# Side-chain swaps in a minibinder for a deazaflavin-dependent oxidoreductase

A tryptophan stands among leucines on a helical stretch of our target, with a run of arginines close by in the sequence. This mix of grease and positive charge belongs to a nitroreductase family deazaflavin-dependent oxidoreductase from Actinomycetes.

Target sequence: MLRRALRAPVRLYRRDLGWLLGHRFLYLVHRGRDSGRLRETVLEVVRYRPDTGEVVVVSGWGTRSQWYRNITSSPAVEVRVGRQHYRHPRQRVLDESETADLLAGYVRKHPHVARALARTTGWPLLTPEGRAELARRLPAVSFTPRDHVGSA

The starting design, a helical minibinder of 68 residues: MSLDERLERFIDEVRRYGFKSPELRERLYDHILIYIYRRHGNEDLGHEEADRDLGDFLDELAEEVRRQ

Structure prediction before any mutation:
Amino acid sequence: MLRRALRAPVRLYRRDLGWLLGHRFLYLVHRGRDSGRLRETVLEVVRYRPDTGEVVVVSGWGTRSQWYRNITSSPAVEVRVGRQHYRHPRQRVLDESETADLLAGYVRKHPHVARALARTTGWPLLTPEGRAELARRLPAVSFTPRDHVGSA
Amino acid sequence: MSLDERLERFIDEVRRYGFKSPELRERLYDHILIYIYRRHGNEDLGHEEADRDLGDFLDELAEEVRRQ
Repeated sequence: MLRRALRAPVRLYRRDLGWLLGHRFLYLVHRGRDSGRLRETVLEVVRYRPDTGEVVVVSGWGTRSQWYRNITSSPAVEVRVGRQHYRHPRQRVLDESETADLLAGYVRKHPHVARALARTTGWPLLTPEGRAELARRLPAVSFTPRDHVGSA
Repeated sequence: MSLDERLERFIDEVRRYGFKSPELRERLYDHILIYIYRRHGNEDLGHEEADRDLGDFLDELAEEVRRQ
């Protein structure tokens, strides 16, 4: 099994080249809830707010995704985004209304990518009713630095 | 050549020559996004194709970085 191939974007972050991925992706270090081992996952950033450093991701497999289960059991160890490292970030699960708004914002900002994702995943991303349905099943998580905004 | 080896070569070129083009960066974002979803979502035969497609793009990008 070639686990290294599945983790190709992780290797960029491990080699301090995560800045190439800008604020479109983040690297999450999370602790396995059973094993206690550190795990690494690269996720798409659905929203980034530079004034607060807030980054928001969505669990595409809902509550069954391992990274989501892990961070709800033991908070994220680290988030890297651009050139920034958020050690032990504040994390918050968005409510359904916030998630629906988040998805609407994503579609407005990235309309071509959103259409491609809807086709590829079958997610009803392109209508308000579909986004409300997605918001009921796909958790969104916000990370912000615990330190003062602008800390790097 | 494996995806890991192609990635290491790309990393070496970026370290040597830098990475200056916003257009190439946007293309990298799209390829990474597609790779993540193909590797995670669809599975059957798509993993080898995803690795090959990303690797082919990384080779192309390494050449573009050398020429910038």

All structures here are computed, so read every effect on binding as a prediction rather than a measurement. Each variant is made from the best design so far, the incumbent, and its swaps carry forward only if it takes over.

## D to E at position 30, I to L at position 34

Predicted binding increases, and this variant becomes the incumbent. Neither original residue keeps a steady contact, whereas E30 grazes target V113 and L34 grazes target T120. Elsewhere, binder R25 leaves target W19. Such light touches explain little, and neither swap can be credited alone.

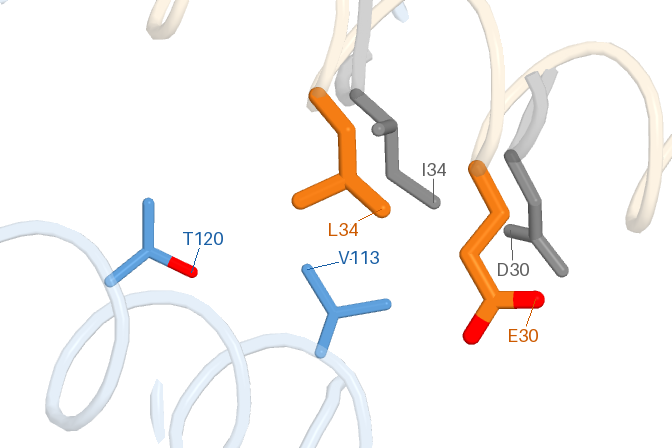
D to E at position 30 and I to L at position 34, with old side chains gray, new ones orange, and target V113 and T120 blue. Each close-up shows one of several predicted models, with close polar atoms joined by dashes; only those that persist from model to model count as bonds in the text.

## L to R at position 7

Modelled binding trails the incumbent's by a long way. L7 rests against target A8, R11 and L12, while the arginine variant cannot be placed reliably. A long, positive side chain is probably unwelcome in a greasy spot that already has an arginine beside it.

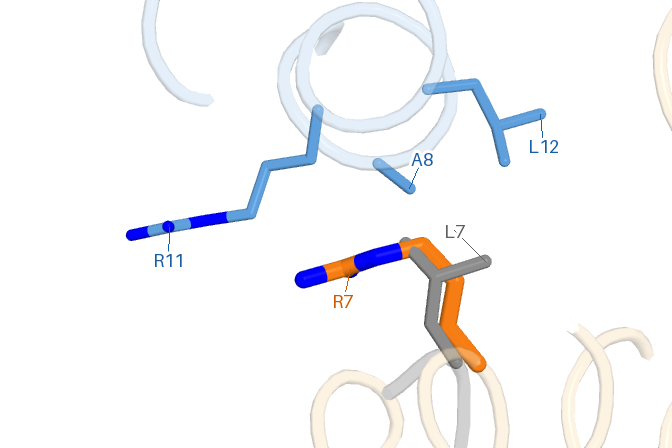
L to R at position 7, with target A8, R11 and L12.

## I to M at position 11, F to Y at position 19

Together these swaps are predicted to harm binding. M11 keeps isoleucine's contacts with target L12, R15 and L17 and adds R11, while Y19 keeps target L20 and adds W19. Binder D12 even gains a salt bridge to target R15, so the contacts leave the decline unexplained.

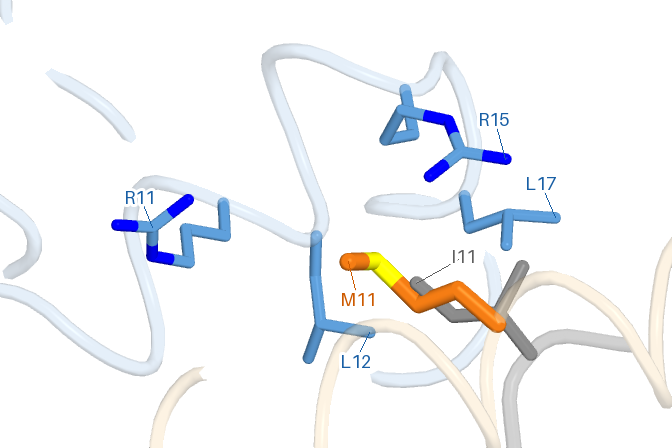
I to M at position 11, with target R11, L12, R15 and L17.

## I to Q at position 11

This variant is expected to lose to the incumbent on binding. Q11 still meets target L12, R15 and L17, and adds a hydrogen bond to the backbone of target R11. That bond may not repay the cost of putting a polar amide between leucines.

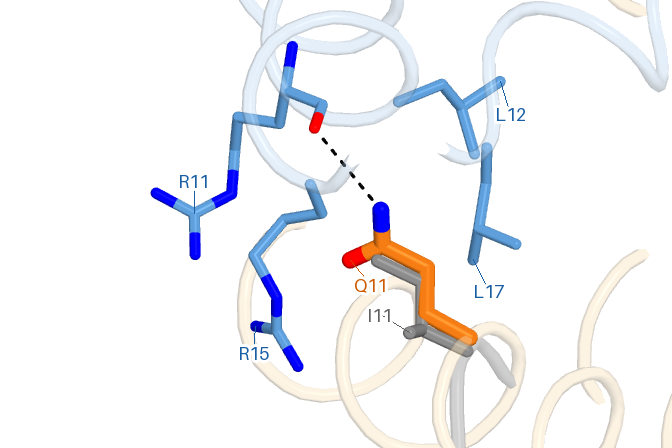
I to Q at position 11, with target R11, L12, R15 and L17.

## I to F at position 36

Modelled with the target, this variant looks like a weaker binder. I36 lies against target F25, but the phenylalanine meets target L6 instead. Binder Y29 also loses target F25, and binder Y35 loses target P9, suggesting that the bulky ring unsettles its neighbours.

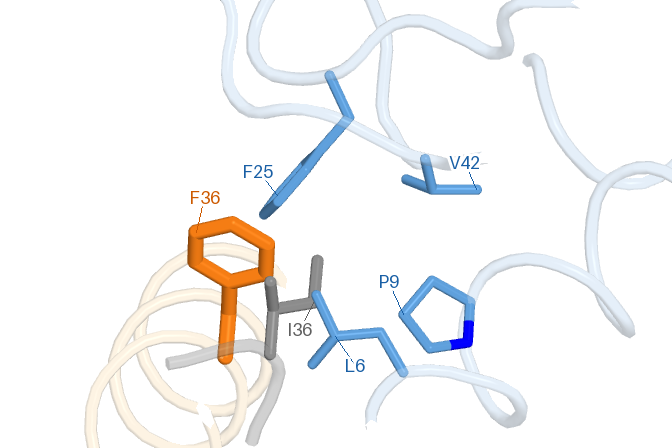
I to F at position 36, with target L6, P9, F25 and V42.

## F to W at position 10, F to V at position 19

Computed binding decreases. Both phenylalanines touch target L20. W10 holds that contact and adds target L12, but the short V19 has no lasting partner. Losing the ring at 19 is a plausible cause, though the tryptophan could share the blame.

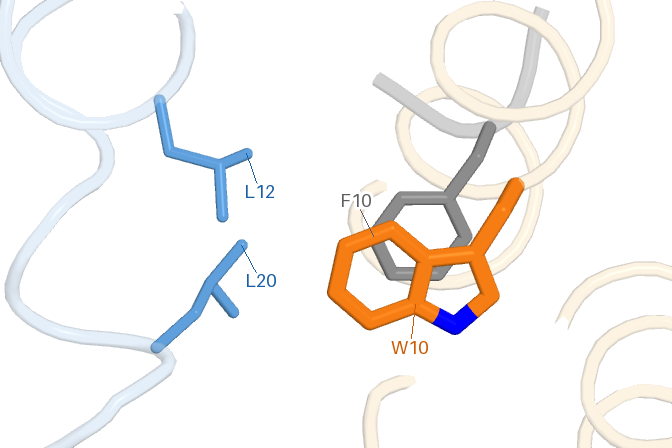
F to W at position 10, with target L12 and L20.

## Y to M at position 29

Predicted binding resembles the incumbent's, so tyrosine stays. M29 covers the same target residues, L21, R24 and F25. A long nonpolar chain can apparently stand in for the ring here.

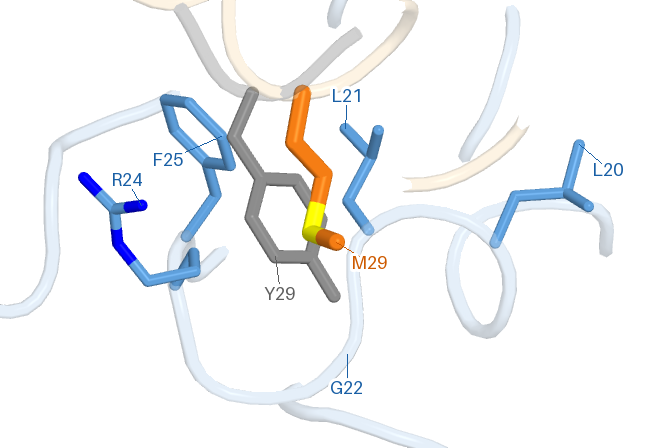
Y to M at position 29, with target L21, R24 and F25.

## D to F at position 51

This swap is predicted to be severely detrimental to binding. D51, on the third helix, has no consistent target contact, and the variant yields no trustworthy pose to inspect. Trading a charge for a greasy ring might disturb the binder itself, but that is a guess.

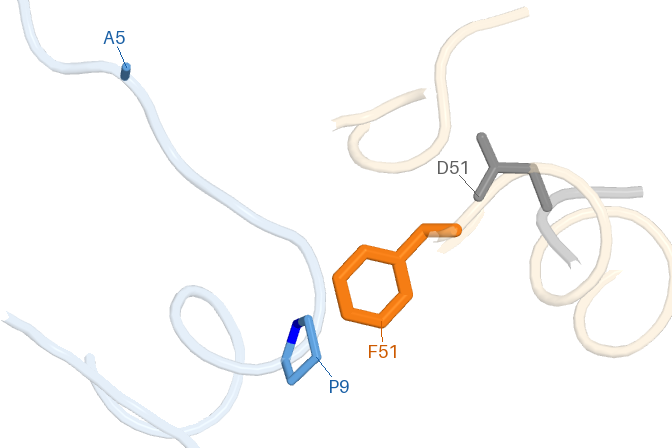
D to F at position 51, with target A5 and P9.

## V to F at position 14

Against the incumbent, this variant likely loses on predicted binding. F14 touches target W19 and L20, just as valine does. The ring finds no new partner and may be too large for the space.

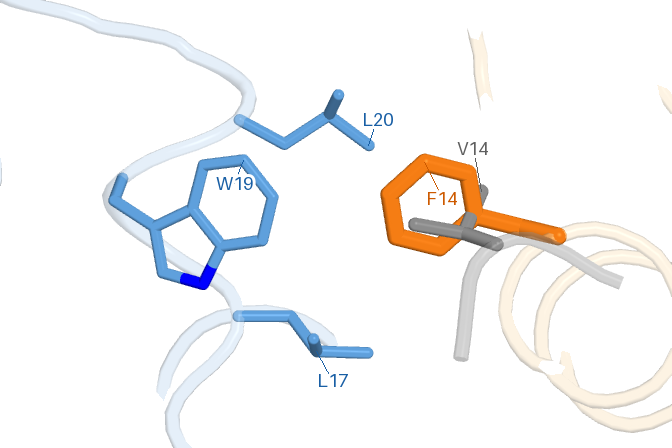
V to F at position 14, with target L17, W19 and L20.

## Y to R at position 37

In the modelled complex, this variant seems no different as a binder. Y37 leans on target W61, L117 and W123. R37 keeps only L117 but forms a salt bridge with target E44, which perhaps offsets the lost aromatic packing.

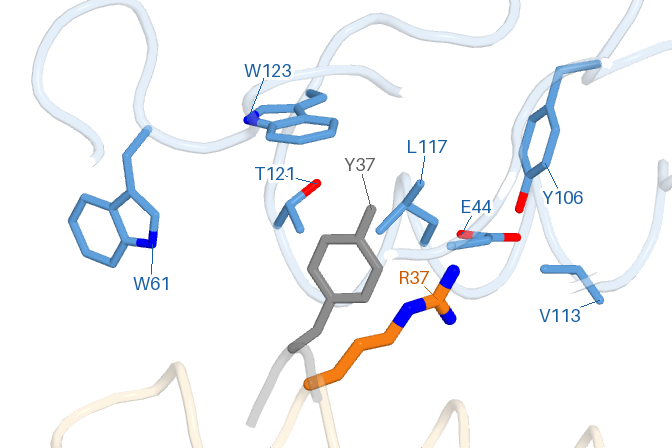
Y to R at position 37, with target E44, W61, L117 and W123.

## R to Q at position 15, R to I at position 39

Predicted binding drops. Binder R15 hydrogen-bonds to the backbone of target R15, despite their like charges. Glutamine removes the repulsion but also the bond, only brushing target R15 and L17. Position 39 touches target A5 either way, while binder F10 loses target L20. Either swap could be responsible.

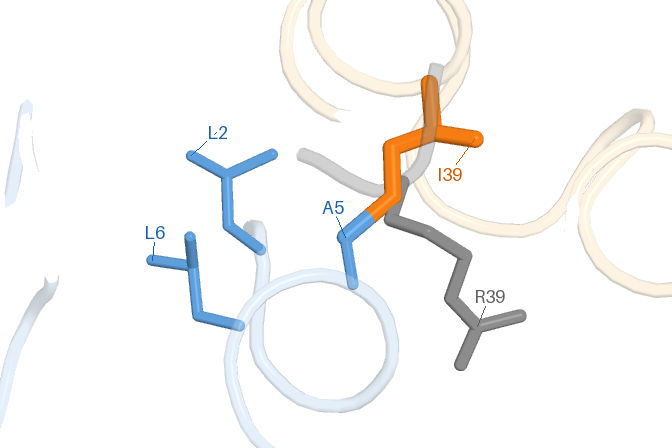
R to I at position 39, with target L2, A5 and L6.

## L to A at position 3

Computed binding falls behind the incumbent's. L3 sits against target A8, which alanine seems too short to reach, and binder F10 again loses target L20. This end of the first helix appears to need some hold on the target.

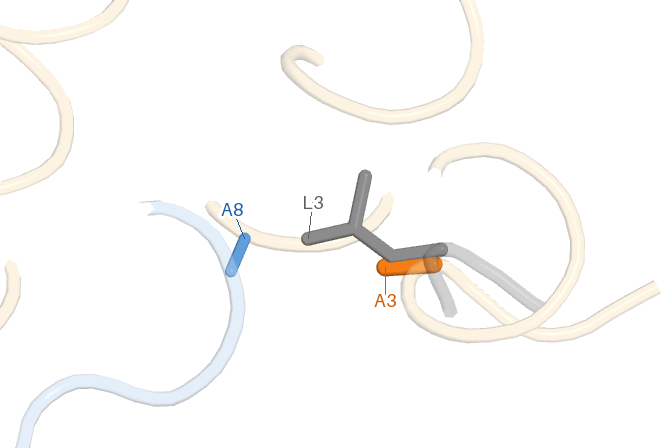
L to A at position 3, with target A8.

## Y to F at position 37

The predicted effect on binding is neutral. F37 retains target L117 and W123 and exchanges W61 for T121. The tyrosine hydroxyl looks dispensable in this setting, though removing it earns nothing.

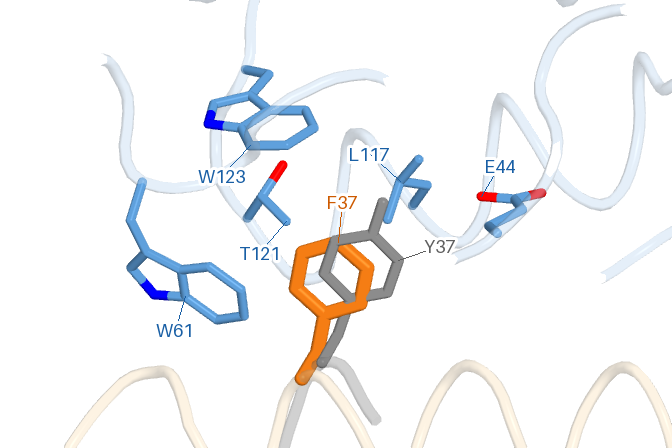
Y to F at position 37, with target W61, L117, T121 and W123.

## D to E at position 4, F to L at position 10

This pair is expected to lose on binding. D4 makes a salt bridge with target R11, whereas E4, despite the same charge, merely rests against it. L10 gives up phenylalanine's contact with target L20. Both losses could matter, and this variant cannot separate them.

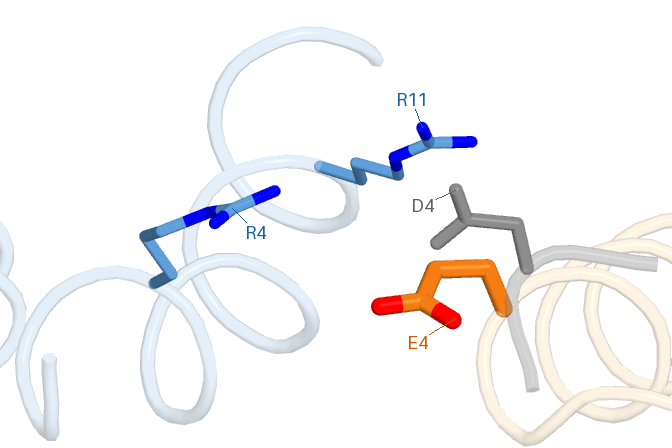
D to E at position 4, with target R4 and R11.

## R to W at position 15, H to W at position 47

As modelled, this variant binds about as well as the incumbent. W15 preserves the hydrogen bond to the backbone of target R15 and adds packing against target D16 and L17. Position 47 has no stable contact before or after. Taken with the glutamine variant, this hints that the backbone bond matters more than the charge at 15.

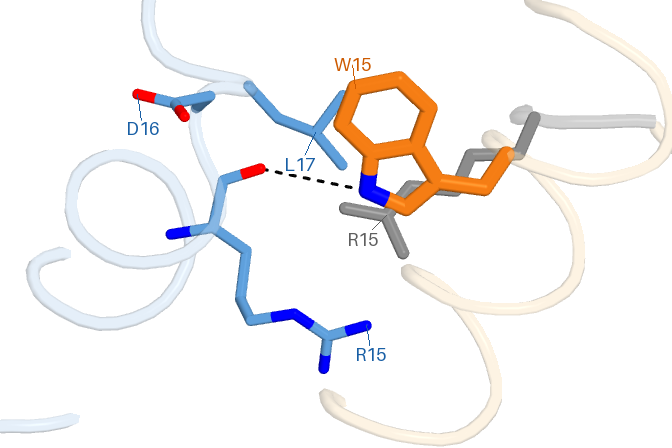
R to W at position 15, with target R15, D16 and L17.

## L to T at position 7

Predicted binding rises, giving a new incumbent. T7 keeps target A8 and R11 but lets go of L12, which binder F10 now picks up. Binder V14 also gains target L17, and binder I32 gains target L21. The smaller, uncharged side chain may let the surrounding nonpolar residues settle better, as the long arginine presumably could not.

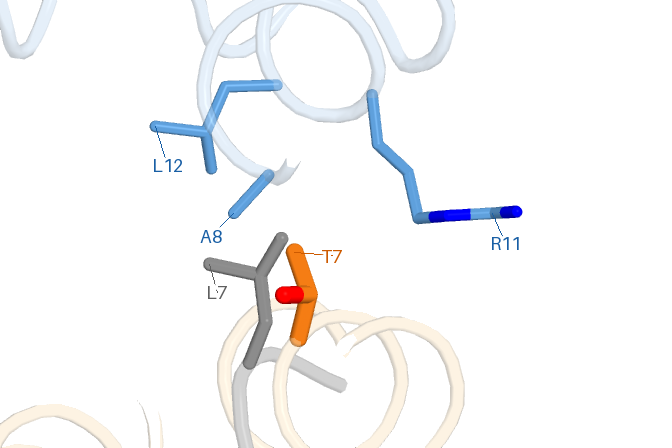
L to T at position 7, with target A8, R11 and L12.

## L to H at position 3, N to D at position 42

Modelled binding surpasses the incumbent's, and both swaps carry forward. H3 replaces leucine's packing against target A8 with a hydrogen bond to that residue's backbone. N42 has no regular partner, whereas D42 hydrogen-bonds to target H30 and T41.

Elsewhere, binder D4 bonds to the backbone of target L6, and binder V14 and F19 meet target W19, although binder E26 loses its salt bridge to target R24. The new polar anchors plausibly outweigh that loss, but their separate shares are unknown.

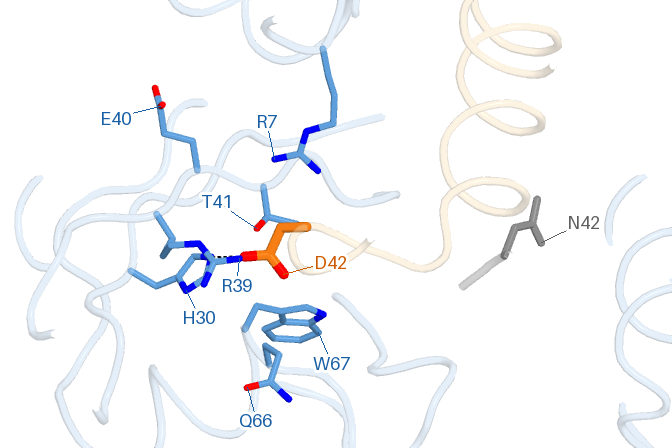
N to D at position 42, with the old binder laid onto the new pose and target residues including R7, H30 and T41.

## Y to A at position 29, H to S at position 47

These swaps are predicted to be highly damaging to binding. Y29 spans target L21, R24 and F25 and hydrogen-bonds to the backbone of target L20. Alanine keeps only R24. The pose shifts, with binder F10 and R25 losing target L20 and binder V14 losing target W19. Neither residue at 47 engages the target steadily, so the missing bulk at 29 is the likelier cause.

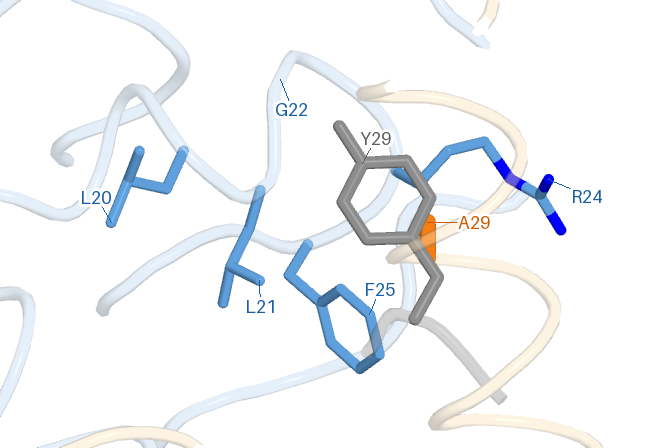
Y to A at position 29, with target L20, L21, R24 and F25.

## The resulting design

The overall best design is: MSHDERTERFIDEVRRYGFKSPELRERLYEHILLYIYRRHGDEDLGHEEADRDLGDFLDELAEEVRRQ

It carries L to H at position 3, L to T at position 7, D to E at position 30, I to L at position 34 and N to D at position 42. Its predicted binding is far better than the starting design's, and its interface is modelled with confidence.

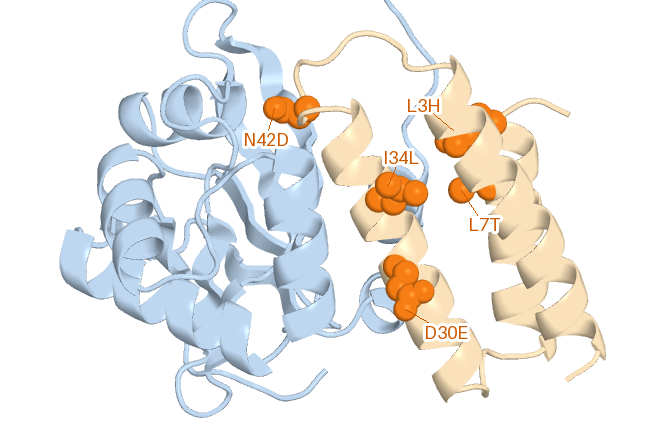
The whole final complex, with the target pale blue, the binder pale orange and side chains that differ from the start as orange spheres.

## What this target wants

The predictions favor a nonpolar centre fitted to target L12, L17, W19, L20, L21 and F25. On the binder, that means a large side chain at 29, where tyrosine and methionine both serve, and branched ones at 11, 14 and 36, supported by L28 and I32. Phenylalanines at 10 and 19 look worth keeping, though they were only changed in pairs of swaps.

Around that centre, the models favor a small threonine at 7 and well-placed polar groups: binder H3 at the backbone of target A8, binder D4 and E8 against target R11, and binder D42 beside target H30 and T41. Position 37 is permissive, accepting tyrosine, phenylalanine or arginine.

The predictions argue against arginine at 7, glutamine at 11, phenylalanine at 14, 36 or 51, and trimming 3 or probably 29 to alanine. On this surface, a side chain of suitable size appears to count for more than one that simply touches more of the target.